# Reshaping a nanobody against a DUF4878 protein

The target was a DUF4878 domain-containing protein from Solirubrobacterales, possibly a single domain of it: MTVRTRRLAALLAALSAFAAGCGGESDTDLVRDTVRSYGEASAKKDYQRICDDLVAKELLRSVEAVGLPCELAFKRGLQEVKNPRVEVGEVTVNKSKALVQVRSSAEGQPDSQDTLELTLEGGEWRISSLAKAQPQPPQPAAP

The starting binder was a nanobody: DVQLQASGGGSVQAGGSLRLSCVASQNISNAYRLGWYRQVPGSQRERVALITRVGTKYAGSVEGRFTISRDNAKNSIYLQMNNLKPEDSAVYYCRALYDGTYWGQGTQVTVSS

A model of the two together, with the target as the first chain:
Amino acid sequence: MTVRTRRLAALLAALSAFAAGCGGESDTDLVRDTVRSYGEASAKKDYQRICDDLVAKELLRSVEAVGLPCELAFKRGLQEVKNPRVEVGEVTVNKSKALVQVRSSAEGQPDSQDTLELTLEGGEWRISSLAKAQPQPPQPAAP
Amino acid sequence: DVQLQASGGGSVQAGGSLRLSCVASQNISNAYRLGWYRQVPGSQRERVALITRVGTKYAGSVEGRFTISRDNAKNSIYLQMNNLKPEDSAVYYCRALYDGTYWGQGTQVTVSS
């Protein structure tokens, strides 16, 4: 007489629900894709891609504020940077805003950690603020 | 929401000219970027001409032959295409950047040799 036949099969029905959510990309994945595309475009010096597809209008306005076309402004910032790489870390999404931790590296430069800001524009995630490298922003010191 | 209606495409022999038009449902003076793009089946969409707040830009392959312009009173963007080559054959799309990106439905340009 086998008395201890467990009824574990009754609990397996609760696990089938998680398969229904696998059909689409999350906002976190889409934000990460934008930042990776920015890193790739930067490495390829594809300033048109950056300016047309990857930056938000607020950043575009800020970049062009000195009277230069966006593409020339990014060229000035990136033309001397050799083999840039961007590693995407933690992504936080809140409604139409996102914060992305990135580690940036390039030949002959120390690595940096920065936070990028993104915003949702017309159904597309775009970079709205590039992180400043050092100096550190005025923030409370961590305990 | 912004709607863009592109027109003016057609068939022309090499060396010929066409003028594309794009009418926007909103005041185009508020747009951050206005442009024309083209696409051949199986390829990525290519930027041909652009108007920004600081000026105009052209793809190298069309510079000197194509002219982008705008008429704010008619909410219209134009592409004058002169000295057309078979390589210019594509579907041409207008684009406007406001609070997001908006595309026209495209107009076919066919240049025969």

Residues are numbered sequentially along each chain, not by an antibody scheme. None of these binders was made or tested, so all structures and binding effects are predictions.

The target site was largely helical, with acidic Asp52, Glu64 and Glu71 alongside Lys57, Leu60 and Arg61. It also took in a loop of Gly67, Leu68 and Pro69, and a patch of Glu121, Gly122 and Arg126. The nanobody met it with all three binding loops (CDRs) and with framework residues Tyr37 and Arg47. Each variant was built on the best design so far, called the template.

## Threonine 52 to lysine, arginine 95 to lysine, threonine 101 to glutamate

Binder Thr52 grazed target Glu64. In CDR3, Arg95 hydrogen-bonded to the target's Asp52 backbone and paired with its Asp53, while Thr101 hydrogen-bonded to its Arg126. Predicted binding was greatly reduced. The variant could not be placed reliably on the target, and no single replacement could be blamed.

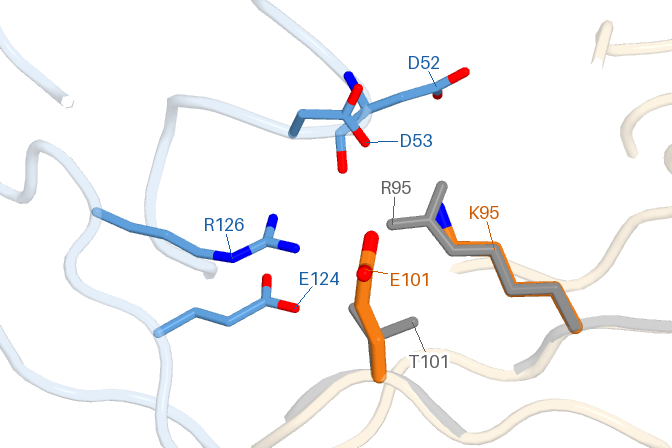
Arginine 95 to lysine and threonine 101 to glutamate on the earlier pose, with old side chains gray, new ones orange, and target Asp52, Asp53, Glu124 and Arg126 blue. Throughout, dashed lines are the polar contacts of just the one model drawn; the text follows the consensus of the predictions, so the two can differ.

## Arginine 33 to lysine, threonine 52 to glycine, tyrosine 98 to tryptophan

Arg33 in CDR1 formed salt bridges with target Asp52, Glu64 and Glu71. Binder Thr52 and Tyr98 only brushed target Glu64 and Lys57, respectively. This variant came out far behind in the prediction, with no dependable pose. Lysine keeps the charge but may bridge several acids less well than arginine's broad tip, although the other replacements could also have mattered.

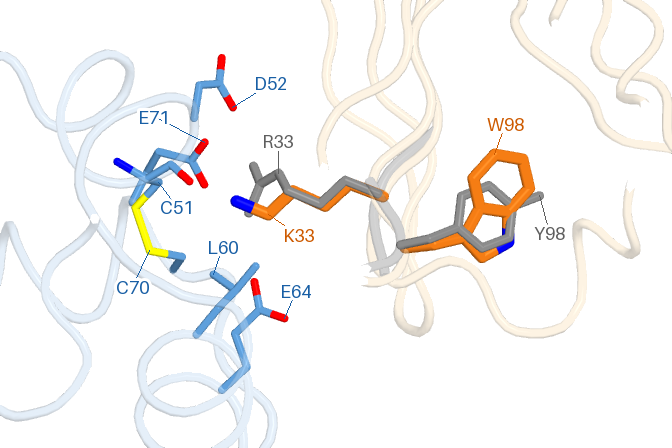
Arginine 33 to lysine and tyrosine 98 to tryptophan on the earlier pose, with target Asp52, Glu64 and Glu71.

## Leucine 34 to valine

Leu34 in CDR1 made no lasting target contact. The predicted effect was negative, and the pose became uncertain. No lost contact accounted for this, but leucine may have supported the loop from within.

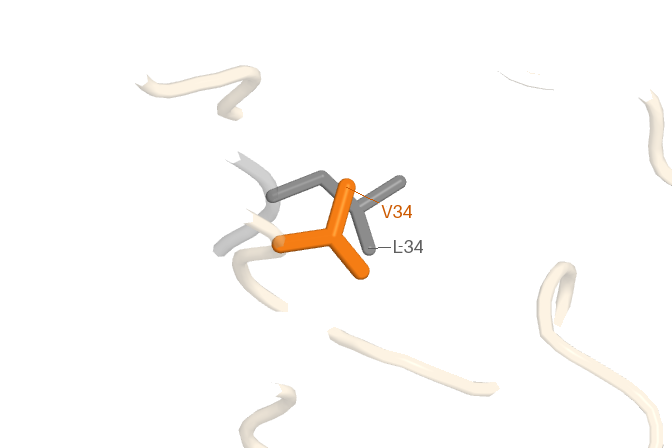
Leucine 34 to valine, with no target residue close enough to draw.

## Aspartate 99 to glutamine

Asp99 in CDR3 lightly touched target Lys57, Glu121 and Gly122. The variant was expected to be a much weaker binder, and its placement was unresolved. Losing a negative charge near target Lys57 may have contributed.

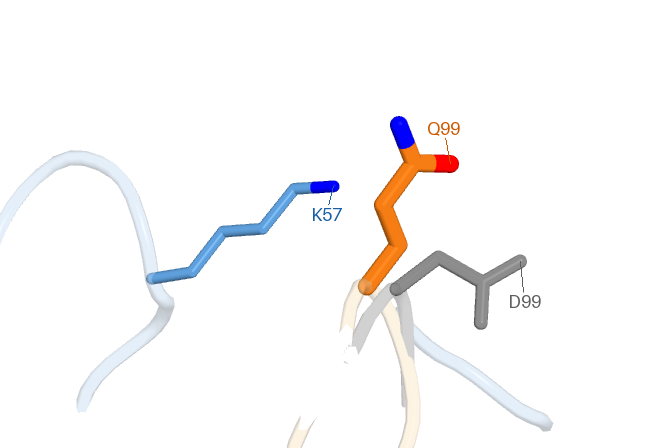
Aspartate 99 to glutamine on the earlier pose, beside target Lys57.

## Glycine 100 to arginine

Binder Gly100 skimmed target Glu121 and Gly122. Predicted binding fell sharply, and no reliable pose emerged. Despite the nearby acid, the loop perhaps needed glycine's small size or backbone freedom.

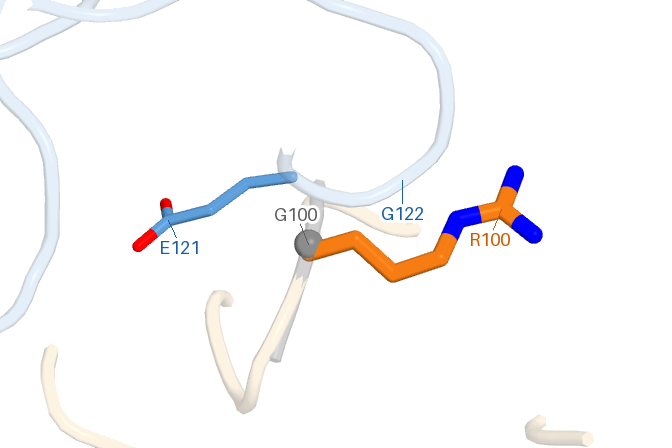
Glycine 100 to arginine on the earlier pose, with target Glu121 and Gly122.

## Tyrosine 98 to leucine

Binder Tyr98 had only marginal contact with target Lys57. Predicted binding was essentially unchanged, so the starting design remained the template. Leu98 made a backbone hydrogen bond to that lysine, and binder Arg33 gained contact with target Cys51. The aromatic ring seemed dispensable.

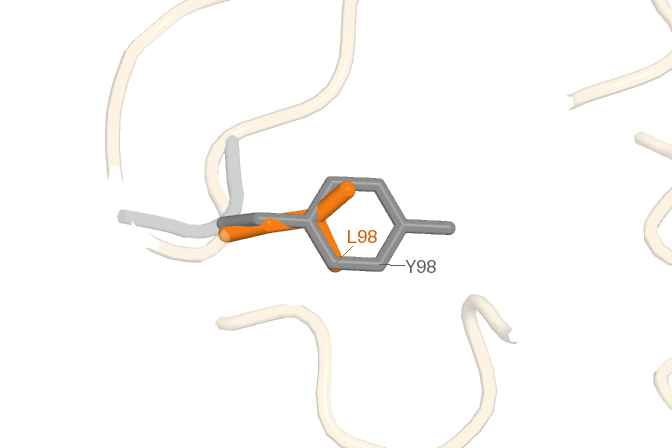
Tyrosine 98 to leucine, with no target residue near enough to show.

## Leucine 50 to tyrosine

Leu50 in CDR2 just reached target Glu71. The predicted effect was strongly negative. No trustworthy pose remained, possibly because the larger ring crowded the salt bridges around that glutamate.

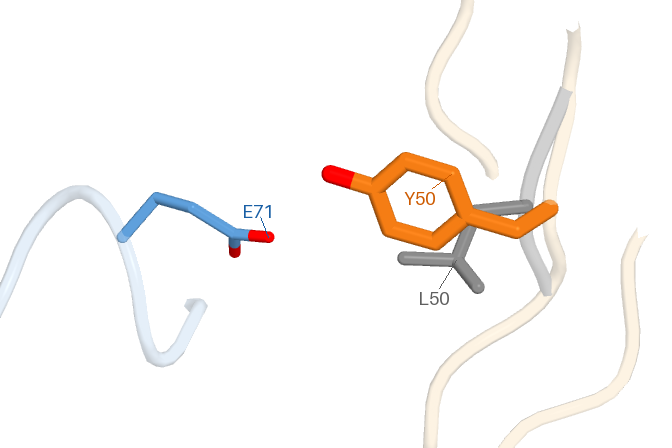
Leucine 50 to tyrosine on the earlier pose, beside target Glu71.

## Arginine 33 to tyrosine

Besides bridging the acids, binder Arg33 lay against target Leu60. Tyrosine came out far behind in the prediction, without a settled pose. A neutral ring cannot form salt bridges, and this single replacement suggested that they anchored the interface.

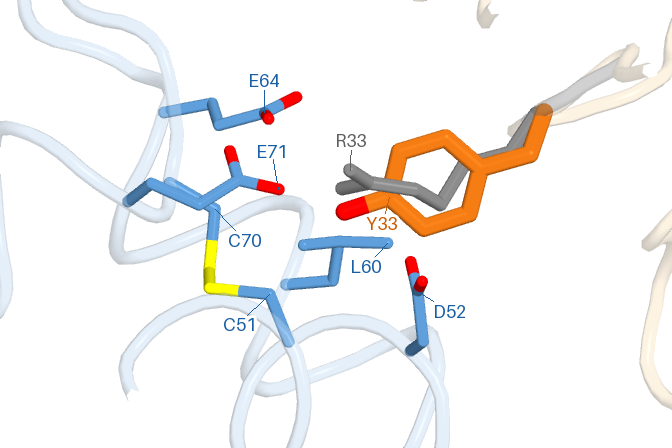
Arginine 33 to tyrosine on the earlier pose, among target Asp52, Leu60, Glu64 and Glu71.

## Aspartate 99 to leucine

Binder Asp99 sat at the fringe of target Lys57, Glu121 and Gly122. Leucine greatly reduced predicted binding and left the pose in doubt. Since glutamine had also fared badly, aspartate's charge or its influence on loop shape probably mattered.

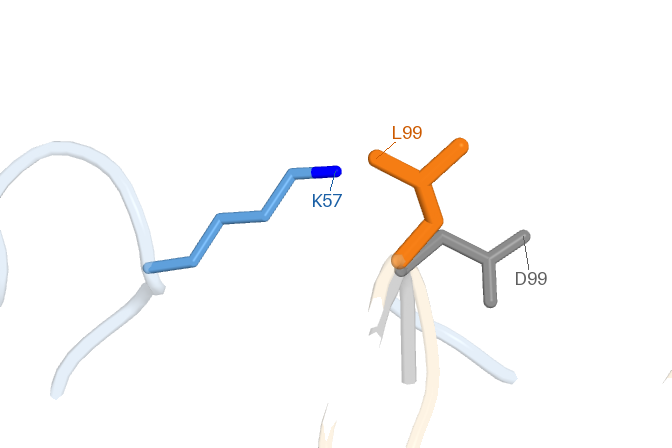
Aspartate 99 to leucine on the earlier pose, near target Lys57.

## Arginine 33 to valine, tyrosine 98 to glutamine, glycine 100 to leucine

Binder Arg33 engaged the acidic cluster, while Tyr98 grazed target Lys57 and Gly100 grazed target Glu121 and Gly122. A much weaker binder was predicted, with no clear placement. Losing Arg33 or Gly100 was a plausible cause, but their effects were not separated.

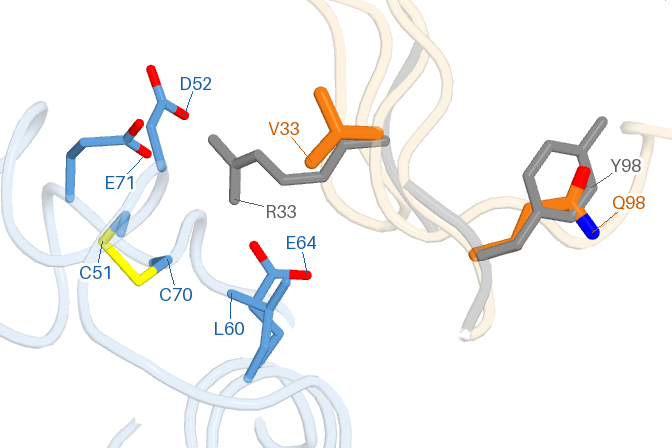
Arginine 33 to valine and tyrosine 98 to glutamine on the earlier pose, with target Asp52, Glu64 and Glu71.

## Tyrosine 32 to proline, leucine 50 to lysine, valine 54 to leucine

Binder Tyr32 rested on target Lys57 and Arg61, hydrogen-bonding to the latter. In CDR2, Leu50 brushed target Glu71, and Val54 lay against target Gly67 and Pro69. The combination fell far behind in the prediction and gave no reliable pose. Proline may have disrupted CDR1, though individual contributions were unknown.

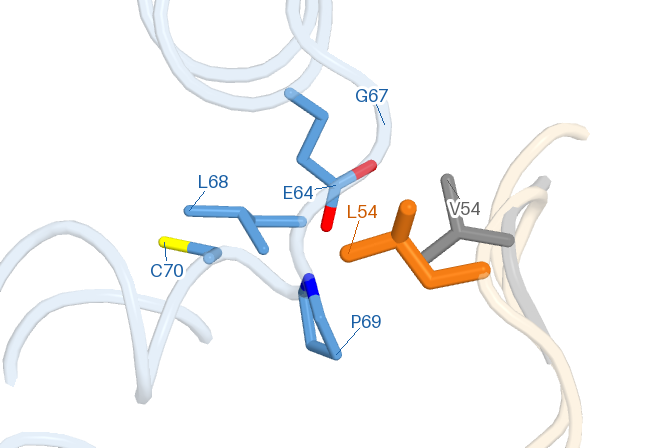
Valine 54 to leucine on the earlier pose, with target Glu64, Gly67, Leu68 and Pro69.

## Valine 54 to alanine

Binder Val54 covered Gly67 and Pro69 in the target loop. With alanine, predicted binding was much reduced and the pose was uncertain. A lone methyl group probably offered too little nonpolar surface.

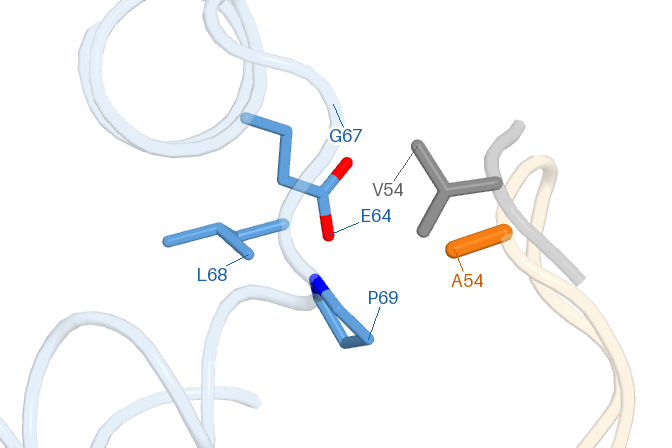
Valine 54 to alanine, with target Glu64, Gly67, Leu68 and Pro69.

## Tyrosine 98 to methionine

Binder Tyr98 made only glancing contact with target Lys57. Methionine came out ahead in the prediction, and this variant became the template. Met98 touched that lysine just as lightly. Binder Arg95 lost its salt bridge to target Asp53, and binder Arg33 gained the Cys51 contact also seen with leucine. These contacts did not explain the gain.

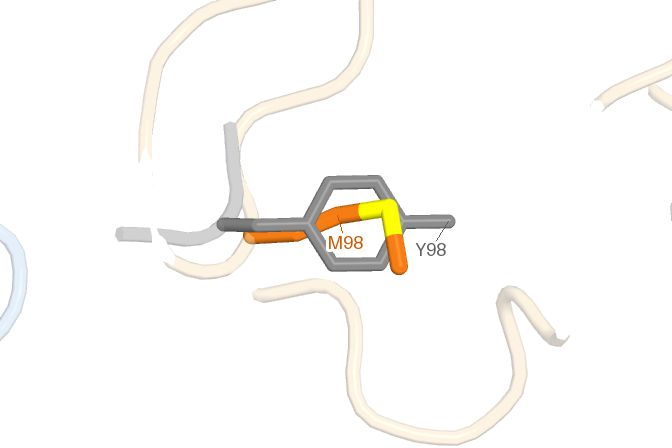
Tyrosine 98 to methionine, with the old binder laid onto the new pose and no target residue close enough to draw.

## Lysine 57 to tyrosine

The binder's own Lys57, in CDR2, had initially touched target Glu71 but had no steady partner in this template. Predicted binding improved, and the replacement was carried forward. Tyr57 settled against target Pro69, likely helping because aromatic rings pack well on proline.

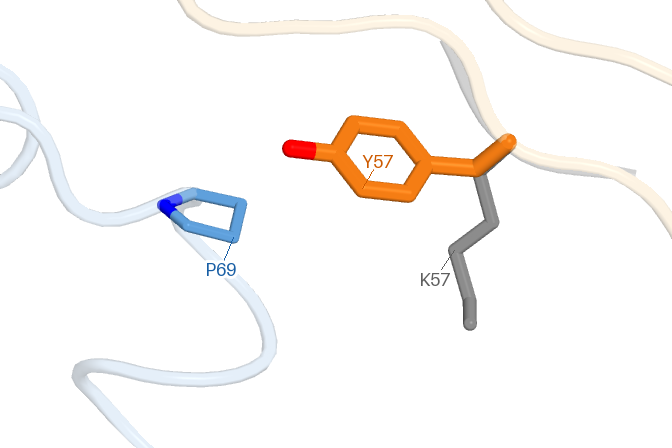
Binder lysine 57 to tyrosine, beside target Pro69.

## Arginine 53 to proline, valine 54 to leucine, methionine 98 to leucine

Binder Arg53 skimmed target Arg61 and Glu64, Val54 now contacted target Glu64, Gly67 and Pro69, and Met98 grazed target Lys57. The variant was expected to be a stronger binder and became the template.

Pro53 had no steady partner, while Leu54 kept valine's contacts and added target Leu68. Leu98 made a backbone hydrogen bond to target Lys57, which binder Leu97 now also touched. Binder Tyr32 gained packing and a hydrogen bond with target Glu64, and Arg33 lost target Cys51. Fuller coverage of the target loop may have helped, but this variant alone could not assign credit.

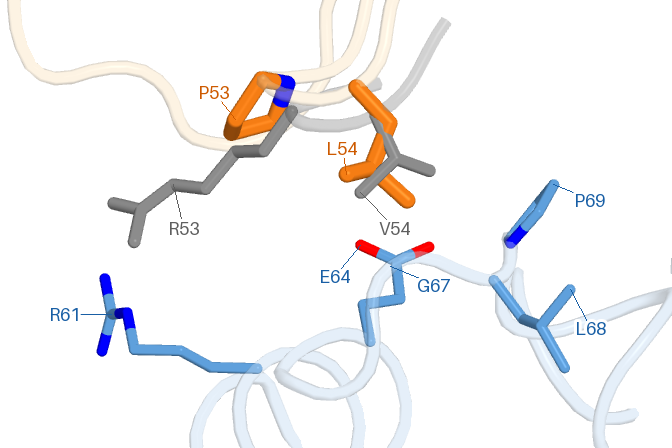
Valine 54 to leucine and arginine 53 to proline, with target Arg61, Glu64, Gly67, Leu68 and Pro69.

## Leucine 54 to valine

Binder Leu54 spanned target Glu64, Gly67, Leu68 and Pro69. Restoring valine had a strongly negative predicted effect, so leucine stayed. Valine reached only Gly67 and Pro69, suggesting that leucine's extra length mattered, at least alongside Pro53 and Leu98.

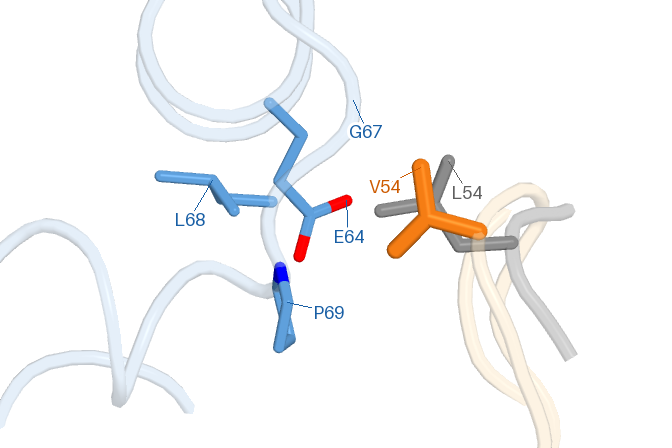
Leucine 54 to valine, with target Glu64, Gly67, Leu68 and Pro69.

## The resulting design and what the target favored

The best design carried arginine 53 to proline, valine 54 to leucine, lysine 57 to tyrosine and tyrosine 98 to leucine. It had a confidently modelled interface and came out far ahead of the start in the prediction.

Its sequence was: DVQLQASGGGSVQAGGSLRLSCVASQNISNAYRLGWYRQVPGSQRERVALITPLGTYYAGSVEGRFTISRDNAKNSIYLQMNNLKPEDSAVYYCRALLDGTYWGQGTQVTVSS

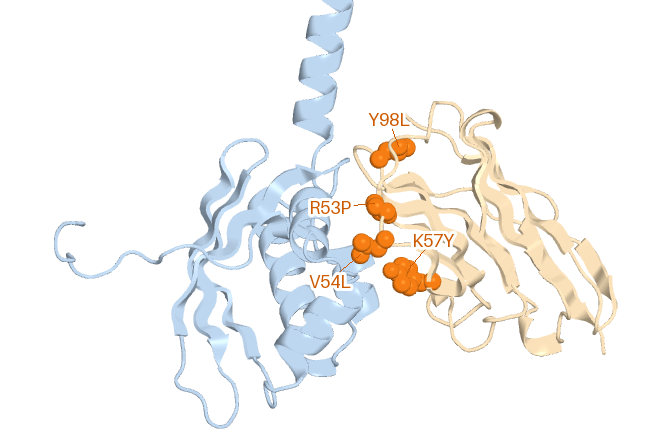
The whole final complex, with the target pale blue, the binder pale orange and side chains that differ from the start as orange spheres.

The predictions favored arginines facing the target's acids: binder Arg33 bridged Asp52, Glu64 and Glu71, with further salt bridges from binder Arg47 and Arg95. Binder Tyr32, Tyr37 and Thr101 supplied hydrogen bonds, though none was varied alone. Against the target's Gly67 to Pro69 loop, the preference was for nonpolar packing, with leucine at binder position 54 and tyrosine at 57. Position 98 accepted methionine or leucine.

The predictions argued against removing the binder's Arg33, shortening residue 54 or putting tyrosine at 50. They also favored keeping its Leu34, Asp99 and Gly100, which were costly to replace despite having little or no contact with the target.